Nanobody design against a Streptomyces hydroxymyristoyl-ACP dehydratase

The target is hydroxymyristoyl-ACP dehydratase from Streptomyces, possibly a single domain of it: MSAASPLGATELIRSGPSGAATAFDVPDDDPSIAGHYPGFNLMPGVYLVEAVDRTVRQWAGPGNEVELAALDRCRFHSPVHPGERVFADVSVERSASGLLCSAAVVTNRGRVADIRLRYRRKESP

The starting nanobody, numbered sequentially along its chain, is: QVQLVESGGGLVQAGGSLRLSCAASGSTSNIIITGWYRQAPGKQRELVAAIDINGSANYADSVKGRFTLSRDNAKNTVYLQMNSLKPEDTAVYYCNVIAVPEYWGQGTQVTVSS

Backbone model:
Amino acid sequence: MSAASPLGATELIRSGPSGAATAFDVPDDDPSIAGHYPGFNLMPGVYLVEAVDRTVRQWAGPGNEVELAALDRCRFHSPVHPGERVFADVSVERSASGLLCSAAVVTNRGRVADIRLRYRRKESP
Amino acid sequence: QVQLVESGGGLVQAGGSLRLSCAASGSTSNIIITGWYRQAPGKQRELVAAIDINGSANYADSVKGRFTLSRDNAKNTVYLQMNSLKPEDTAVYYCNVIAVPEYWGQGTQVTVSS
Repeated sequence: MSAASPLGATELIRSGPSGAATAFDVPDDDPSIAGHYPGFNLMPGVYLVEAVDRTVRQWAGPGNEVELAALDRCRFHSPVHPGERVFADVSVERSASGLLCSAAVVTNRGRVADIRLRYRRKESP
Repeated sequence: QVQLVESGGGLVQAGGSLRLSCAASGSTSNIIITGWYRQAPGKQRELVAAIDINGSANYADSVKGRFTLSRDNAKNTVYLQMNSLKPEDTAVYYCNVIAVPEYWGQGTQVTVSS
């Protein structure tokens, strides 16, 4: 349970063999956003990474659980504000060691982040 | 794959109007956000307006109140109605679709004469 996260519930937009896209509502008055930047209502970039991670885990589904191994790229282009709707569009590439996930985080103000995550499958070492 | 075709640009007097169209084809069910960007000579490309899959639109401050986005889902087409045009609106206007990978149209020229 992510009680501290300002992201709303994961809303699936689409899912297919090569990836998934999701949406998240950012509440107007979330205390975690207000507390990070007094006087500024901006969502911290770590929650954009969380949005992508939720999308990958939803894409992978039960029985195909994965572990985040690395954050290969994280570029933040503009902040996300309370009350905005955030989309995470994730493309998944399979490799010998796990998954390589390339994501765009977007709003109706354009692309707000580019994120690349690397996962390993949950198997016995 | 998504292909984008812009149309509707041209030469117009200041105070006039134009309507740009962005027709999408291919894998259009993957489209989340369609946007219009513009680039004037010697300037960086800037967002003009974008509309998400739920119909929520956002506009640059410089065009707010003068430009309106709309979408025809049956035709997979997004329209940019540009009213009260000014010479500083002169630019190449590009349609953009946010997906992975991102897709761009070829651009359509808008020229506003004084």

Every structure and outcome here is a computed prediction about the interface, and none comes from an experiment.

The first candidate carries N30S, I32S and A99L. In the nanobody's CDR1, N30 hydrogen bonds to target R14 and I32 rests on target F87 and D89, while A99 in CDR3 grazes target D89 and R111. The result is a large predicted loss, with no reliable binding pose. The two serines may give up too much contact, or leucine may crowd position 99.

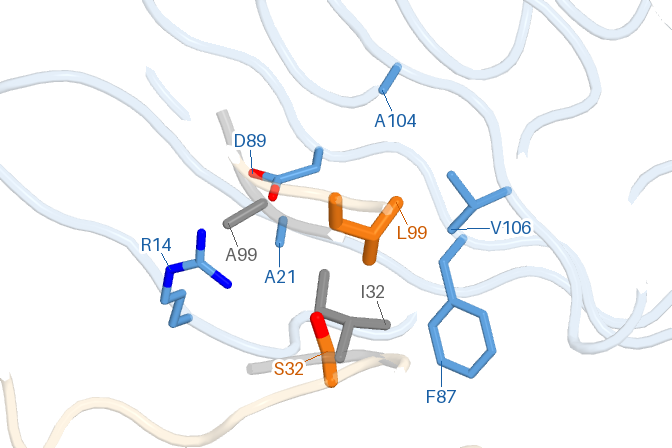
A99L and I32S are overlaid on the earlier pose near target F87, D89 and V106, with old side chains gray, new ones orange and target residues blue. Dashes in these pictures mark polar contacts in a single prediction; only those that persist from model to model count as bonds in the text.

The next candidate, also made from the starting design, combines N30Y, I33M and D52P. Alongside N30 at target R14, I33 lies against target V106 and T107, and D52 in CDR2 meets target F87. Computed binding drops sharply and the pose becomes uncertain. Proline restricts the backbone and could distort CDR2, though either CDR1 mutation might be responsible.

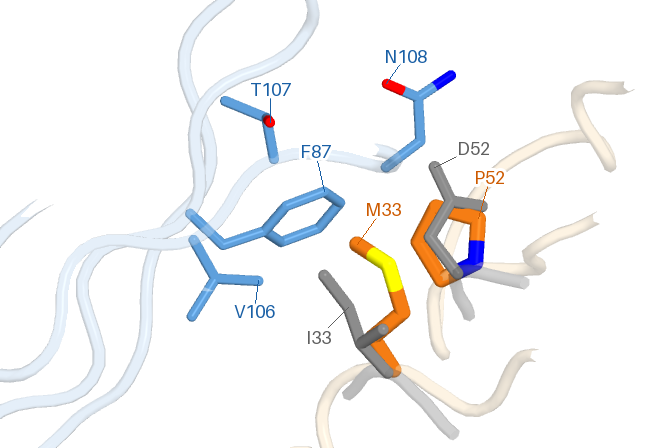
I33M and D52P are shown with target F87, V106, T107 and N108.

N30R, A57T and V100L change the partner of target R14, a CDR2 alanine at the edge of target N108, and a CDR3 valine lying on target D89 and S91. Predicted binding is greatly reduced, and no dependable pose emerges. Putting an arginine beside target R14 may bring like charges together.

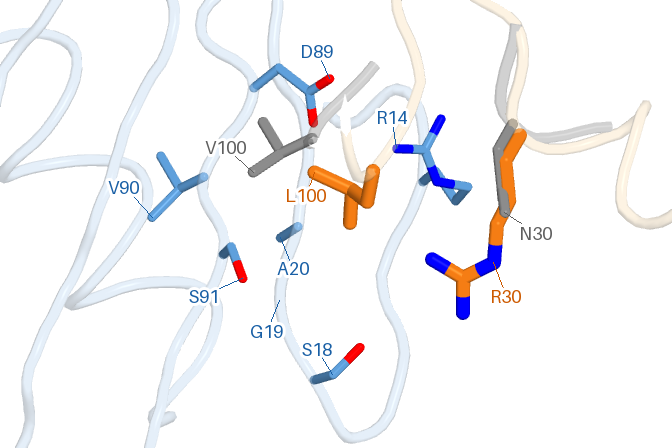
V100L and N30R are shown with target R14, D89 and S91.

Another candidate joins V100L to I53Y and N54F in CDR2, where I53 touches target F87 and N54 hydrogen bonds to target R85. Predicted binding is improved, and this becomes the current lead. Y53 reaches target I13 as well as F87, and F54 trades the hydrogen bond for packing across target E11, A23, R85 and F87. L100 contacts target D89, A103 and A104, with a backbone hydrogen bond to D89. Broader coverage of the target's strands is a likely reason, though the three mutations share the credit. V100L evidently does not cause a loss in every setting.

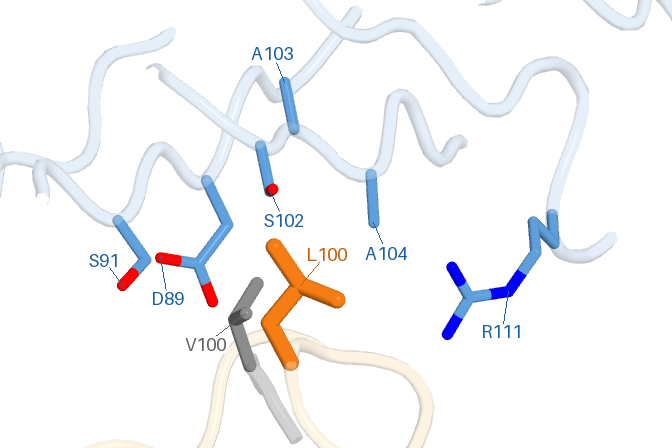
V100L is shown with target D89, S91, A103 and A104.

On this new lead come I32T, I98L and A99R. I32 sits on target F87 and D89, I98 in CDR3 on target V106 and G110, and A99 just reaches target D89 and R111. Computed binding goes down steeply, leaving the placement unresolved. Threonine offers F87 less nonpolar surface, and arginine at 99 may be repelled by target R111.

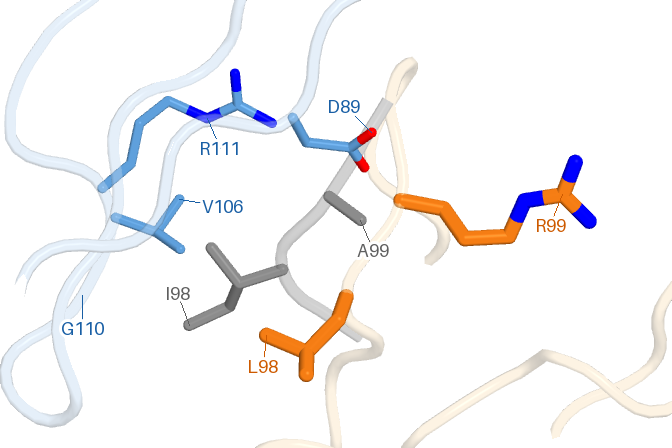
I98L and A99R are overlaid on the earlier pose near target D89, V106, G110 and R111.

A50P, F54P and N58S all fall in CDR2. A50 touches target N108, N58 hydrogen bonds to that residue's backbone, and F54 spans target E11, A23, R85 and F87. They bring a large predicted loss and no trustworthy pose. Two prolines probably strain the loop, and one of them also removes a well-packed ring.

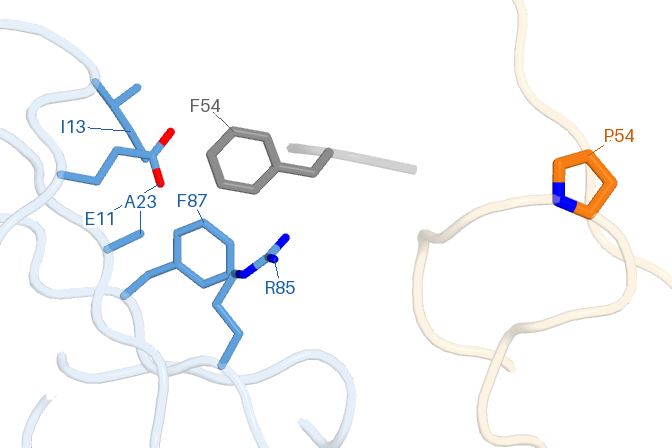
F54P is overlaid on the earlier pose near target E11, A23, R85 and F87.

With I33E, A50F and L100I, the replaced residues touch target V106 and T107, target N108, and target D89, A103 and A104, respectively. Predicted binding falls far below that of the current lead, without a settled pose. A charge against V106 is plausibly costly, and a phenyl ring may not fit where alanine already meets the target.

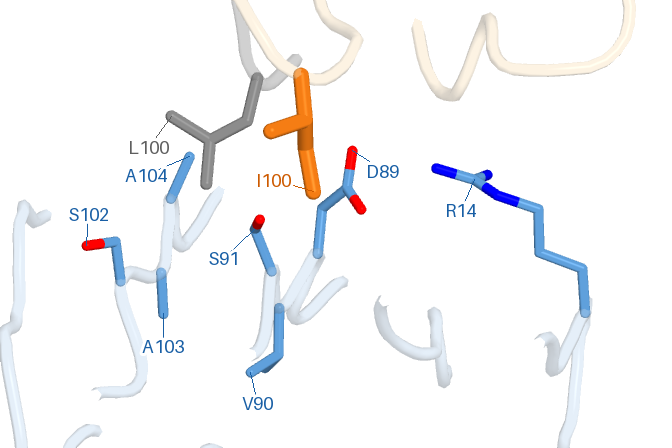
L100I is overlaid on the earlier pose near target D89, A103 and A104.

The following candidate has I33H, A57N and N58Q. I33 covers target V106 and T107, while A57 brushes target N108 and N58 bonds to its backbone. Computed binding is much lower, and the nanobody cannot be placed reliably. Histidine may suit the valine poorly, and glutamine's extra carbon could misplace the hydrogen-bonding amide.

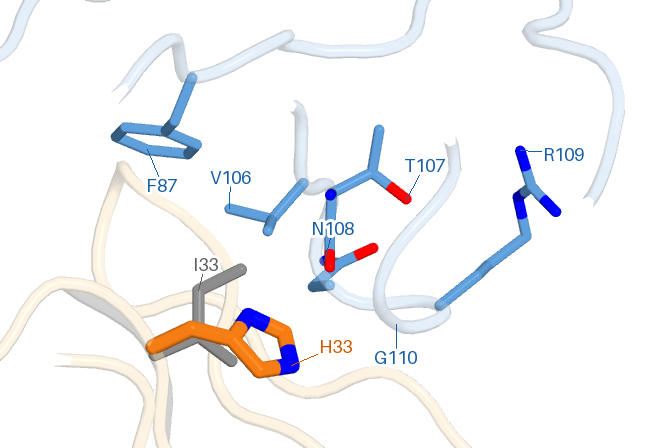
I33H is overlaid on the earlier pose near target F87, V106, T107 and N108.

I32L, F54W and A99Y alter two residues that pack against target F87, along with the alanine near target D89 and R111. A large predicted loss follows, with the pose in doubt. Tryptophan and tyrosine both add bulk that may not fit, so the result says little about leucine at 32.

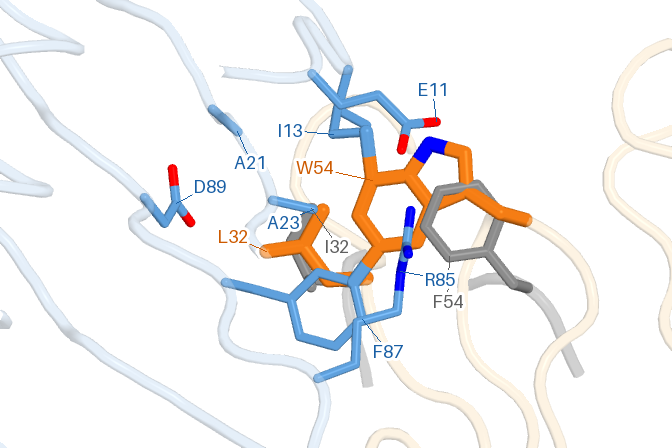
F54W and I32L are shown with target I13, A21, R85, F87 and D89.

The same three positions next receive I32W, F54N and A99N, changing the contacts of I32 with target F87 and D89, of F54 around target R85, and of A99 near target R111. Predicted binding is strongly reduced and no clear pose forms. Asparagine at 54 gives a pose in the starting design, so the cause may lie more with the larger residues at 32 and 99.

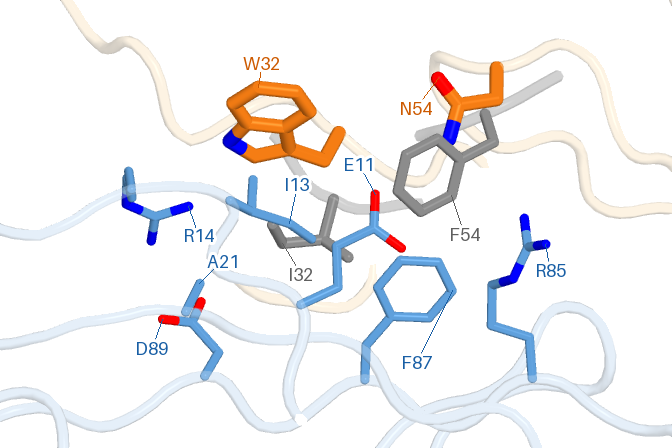
I32W and F54N are overlaid on the earlier pose near target I13, R85, F87 and D89.

I33W, Y53R and F54L replace the isoleucine on target V106 and T107, the tyrosine on target I13 and F87, and the phenylalanine beside it. Computed binding goes down by a wide margin, again without a credible pose. Losing both CDR2 rings probably weakens packing around F87, and tryptophan may overfill position 33.

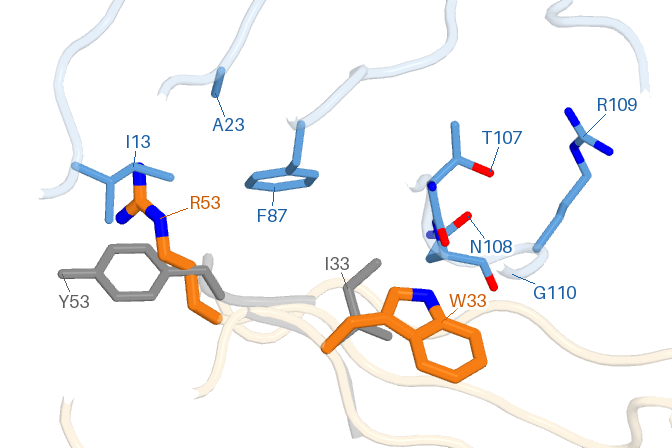
I33W and Y53R are overlaid on the earlier pose near target I13, F87, T107 and N108.

In F54E, N58T and I98T, the mutations affect the ring lying over target R85 and F87, the hydrogen bond to target N108, and the contact with target V106 and G110. The predicted loss is large, although this candidate does yield a pose. E54 forms a salt bridge with target R85 but loses the ring's packing. T58 touches target N108 without the hydrogen bond, T98 keeps only target V106, and the nanobody's I33 picks up target F87. One salt bridge apparently cannot repay these combined losses.

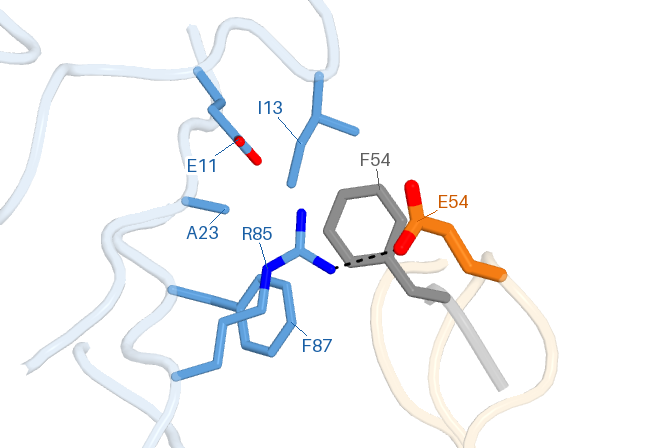
F54E is shown with target E11, I13, A23, R85 and F87.

Next are I32L, I98Q and A99G, at the residues resting on target F87 and D89, packing on target V106 and G110, and skimming target D89 and R111. This is a large predicted gain, and the candidate takes over as the current lead. L32 adds target I13 and A21 to its contacts, Q98 keeps target V106, and the G99 backbone hydrogen bonds to target R111. Elsewhere, I33 gains target F87 and N108 and F54 gains target I13, while N30 loses its backbone hydrogen bond to target R14 and L100 leaves target A104. Glycine may let CDR3 settle closer while leucine fills out the nonpolar patch, but neither effect is isolated. The earlier loss with I32L therefore probably reflects its companion mutations.

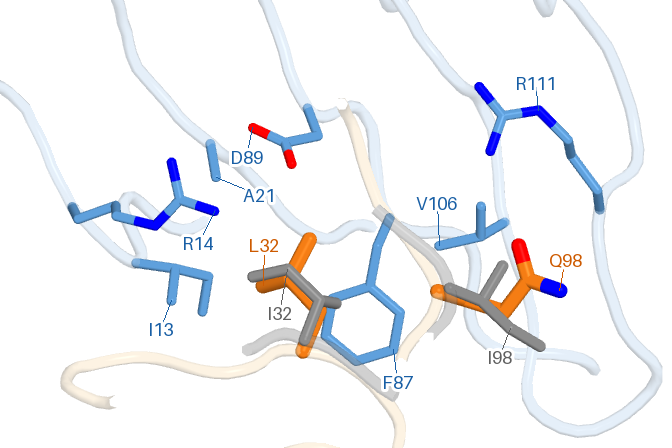
I32L and I98Q are shown with target I13, A21, F87, D89 and V106.

From that lead, S29L, L32V and E102Y are tried. S29 lightly touches target R14, and L32 covers target I13, A21, F87 and D89. The nanobody's E102, which forms a salt bridge with target R111 in the starting design, now only grazes it. Predicted binding is heavily reduced, with no firm pose. Valine may be too short to span the patch that leucine covers.

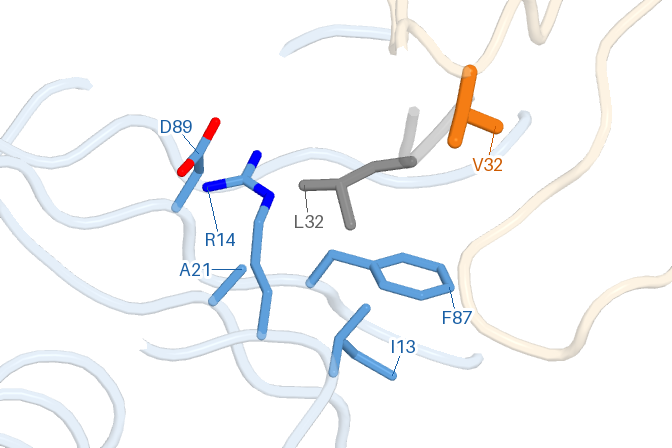
L32V is overlaid on the earlier pose near target I13, A21, F87 and D89.

D52H, F54Y and A57P return to CDR2, where D52 meets target F87, F54 covers target E11, I13, A23, R85 and F87, and A57 borders target N108. Computed binding falls a long way, and the pose is unreliable. Proline may bend the loop, or the added ring and hydroxyl may crowd F87, but the contacts cannot distinguish these causes.

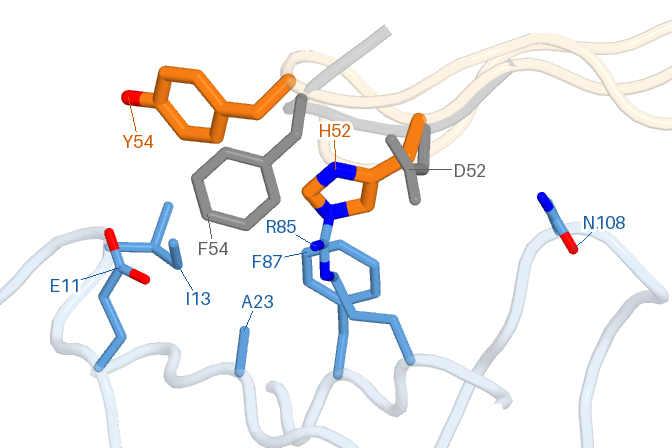
F54Y and D52H are overlaid on the earlier pose near target I13, R85, F87 and N108.

S29G, D52L and L100Y change the serine near target R14, the aspartate on target F87, and the leucine that touches target S102 and A103 and bonds through its backbone to target D89. The outcome is a large predicted loss with no convincing pose. Tyrosine may be too big at 100, and the aspartate may help hold CDR2 in shape.

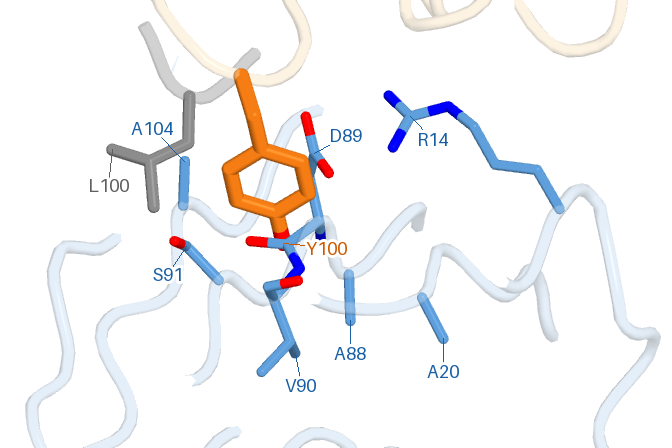
L100Y is overlaid on the earlier pose near target D89, S91 and A104.

The best design carries I32L, I53Y, N54F, I98Q, A99G and V100L, with a confidently modelled interface and much better predicted binding than the start. Its sequence is: QVQLVESGGGLVQAGGSLRLSCAASGSTSNILITGWYRQAPGKQRELVAAIDYFGSANYADSVKGRFTLSRDNAKNTVYLQMNSLKPEDTAVYYCNVQGLPEYWGQGTQVTVSS

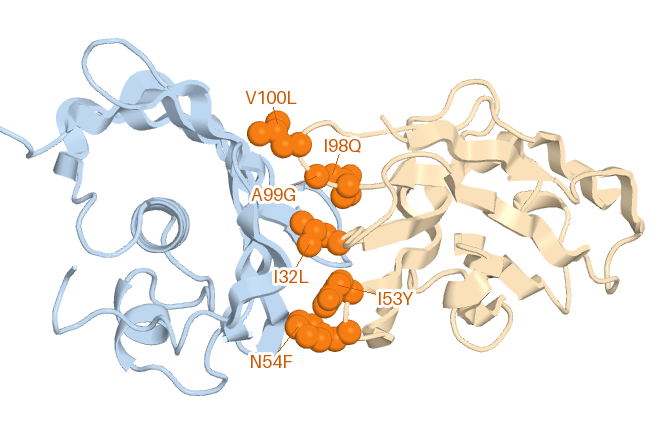
The final complex has the target in pale blue, the nanobody in pale orange and the side chains that differ from the start as orange spheres.

For this target, the predictions favor broad, largely nonpolar packing on the strands around its F87, I13, A21, A23 and V106. In the nanobody, that means medium aliphatic side chains at 32 and 33 and aromatic rings at 53 and 54, all four touching target F87. CDR3 does best with glutamine at 98 against target V106, glycine at 99 and leucine at 100, the latter two making backbone hydrogen bonds to target R111 and D89. At the edges, the favored design keeps N30 by target R14, D52 by target F87, L47 on target R109, and S56 and N58 hydrogen bonded to target N108.

The predictions disfavor candidates with prolines in CDR2, bulkier residues at 99, tryptophan at 32, 33 or 54, short or polar replacements at 32 and 33, or a salt bridge in place of the F54 ring. Because every candidate changes three positions at once, these preferences describe combinations, and each single-residue rule remains an inference.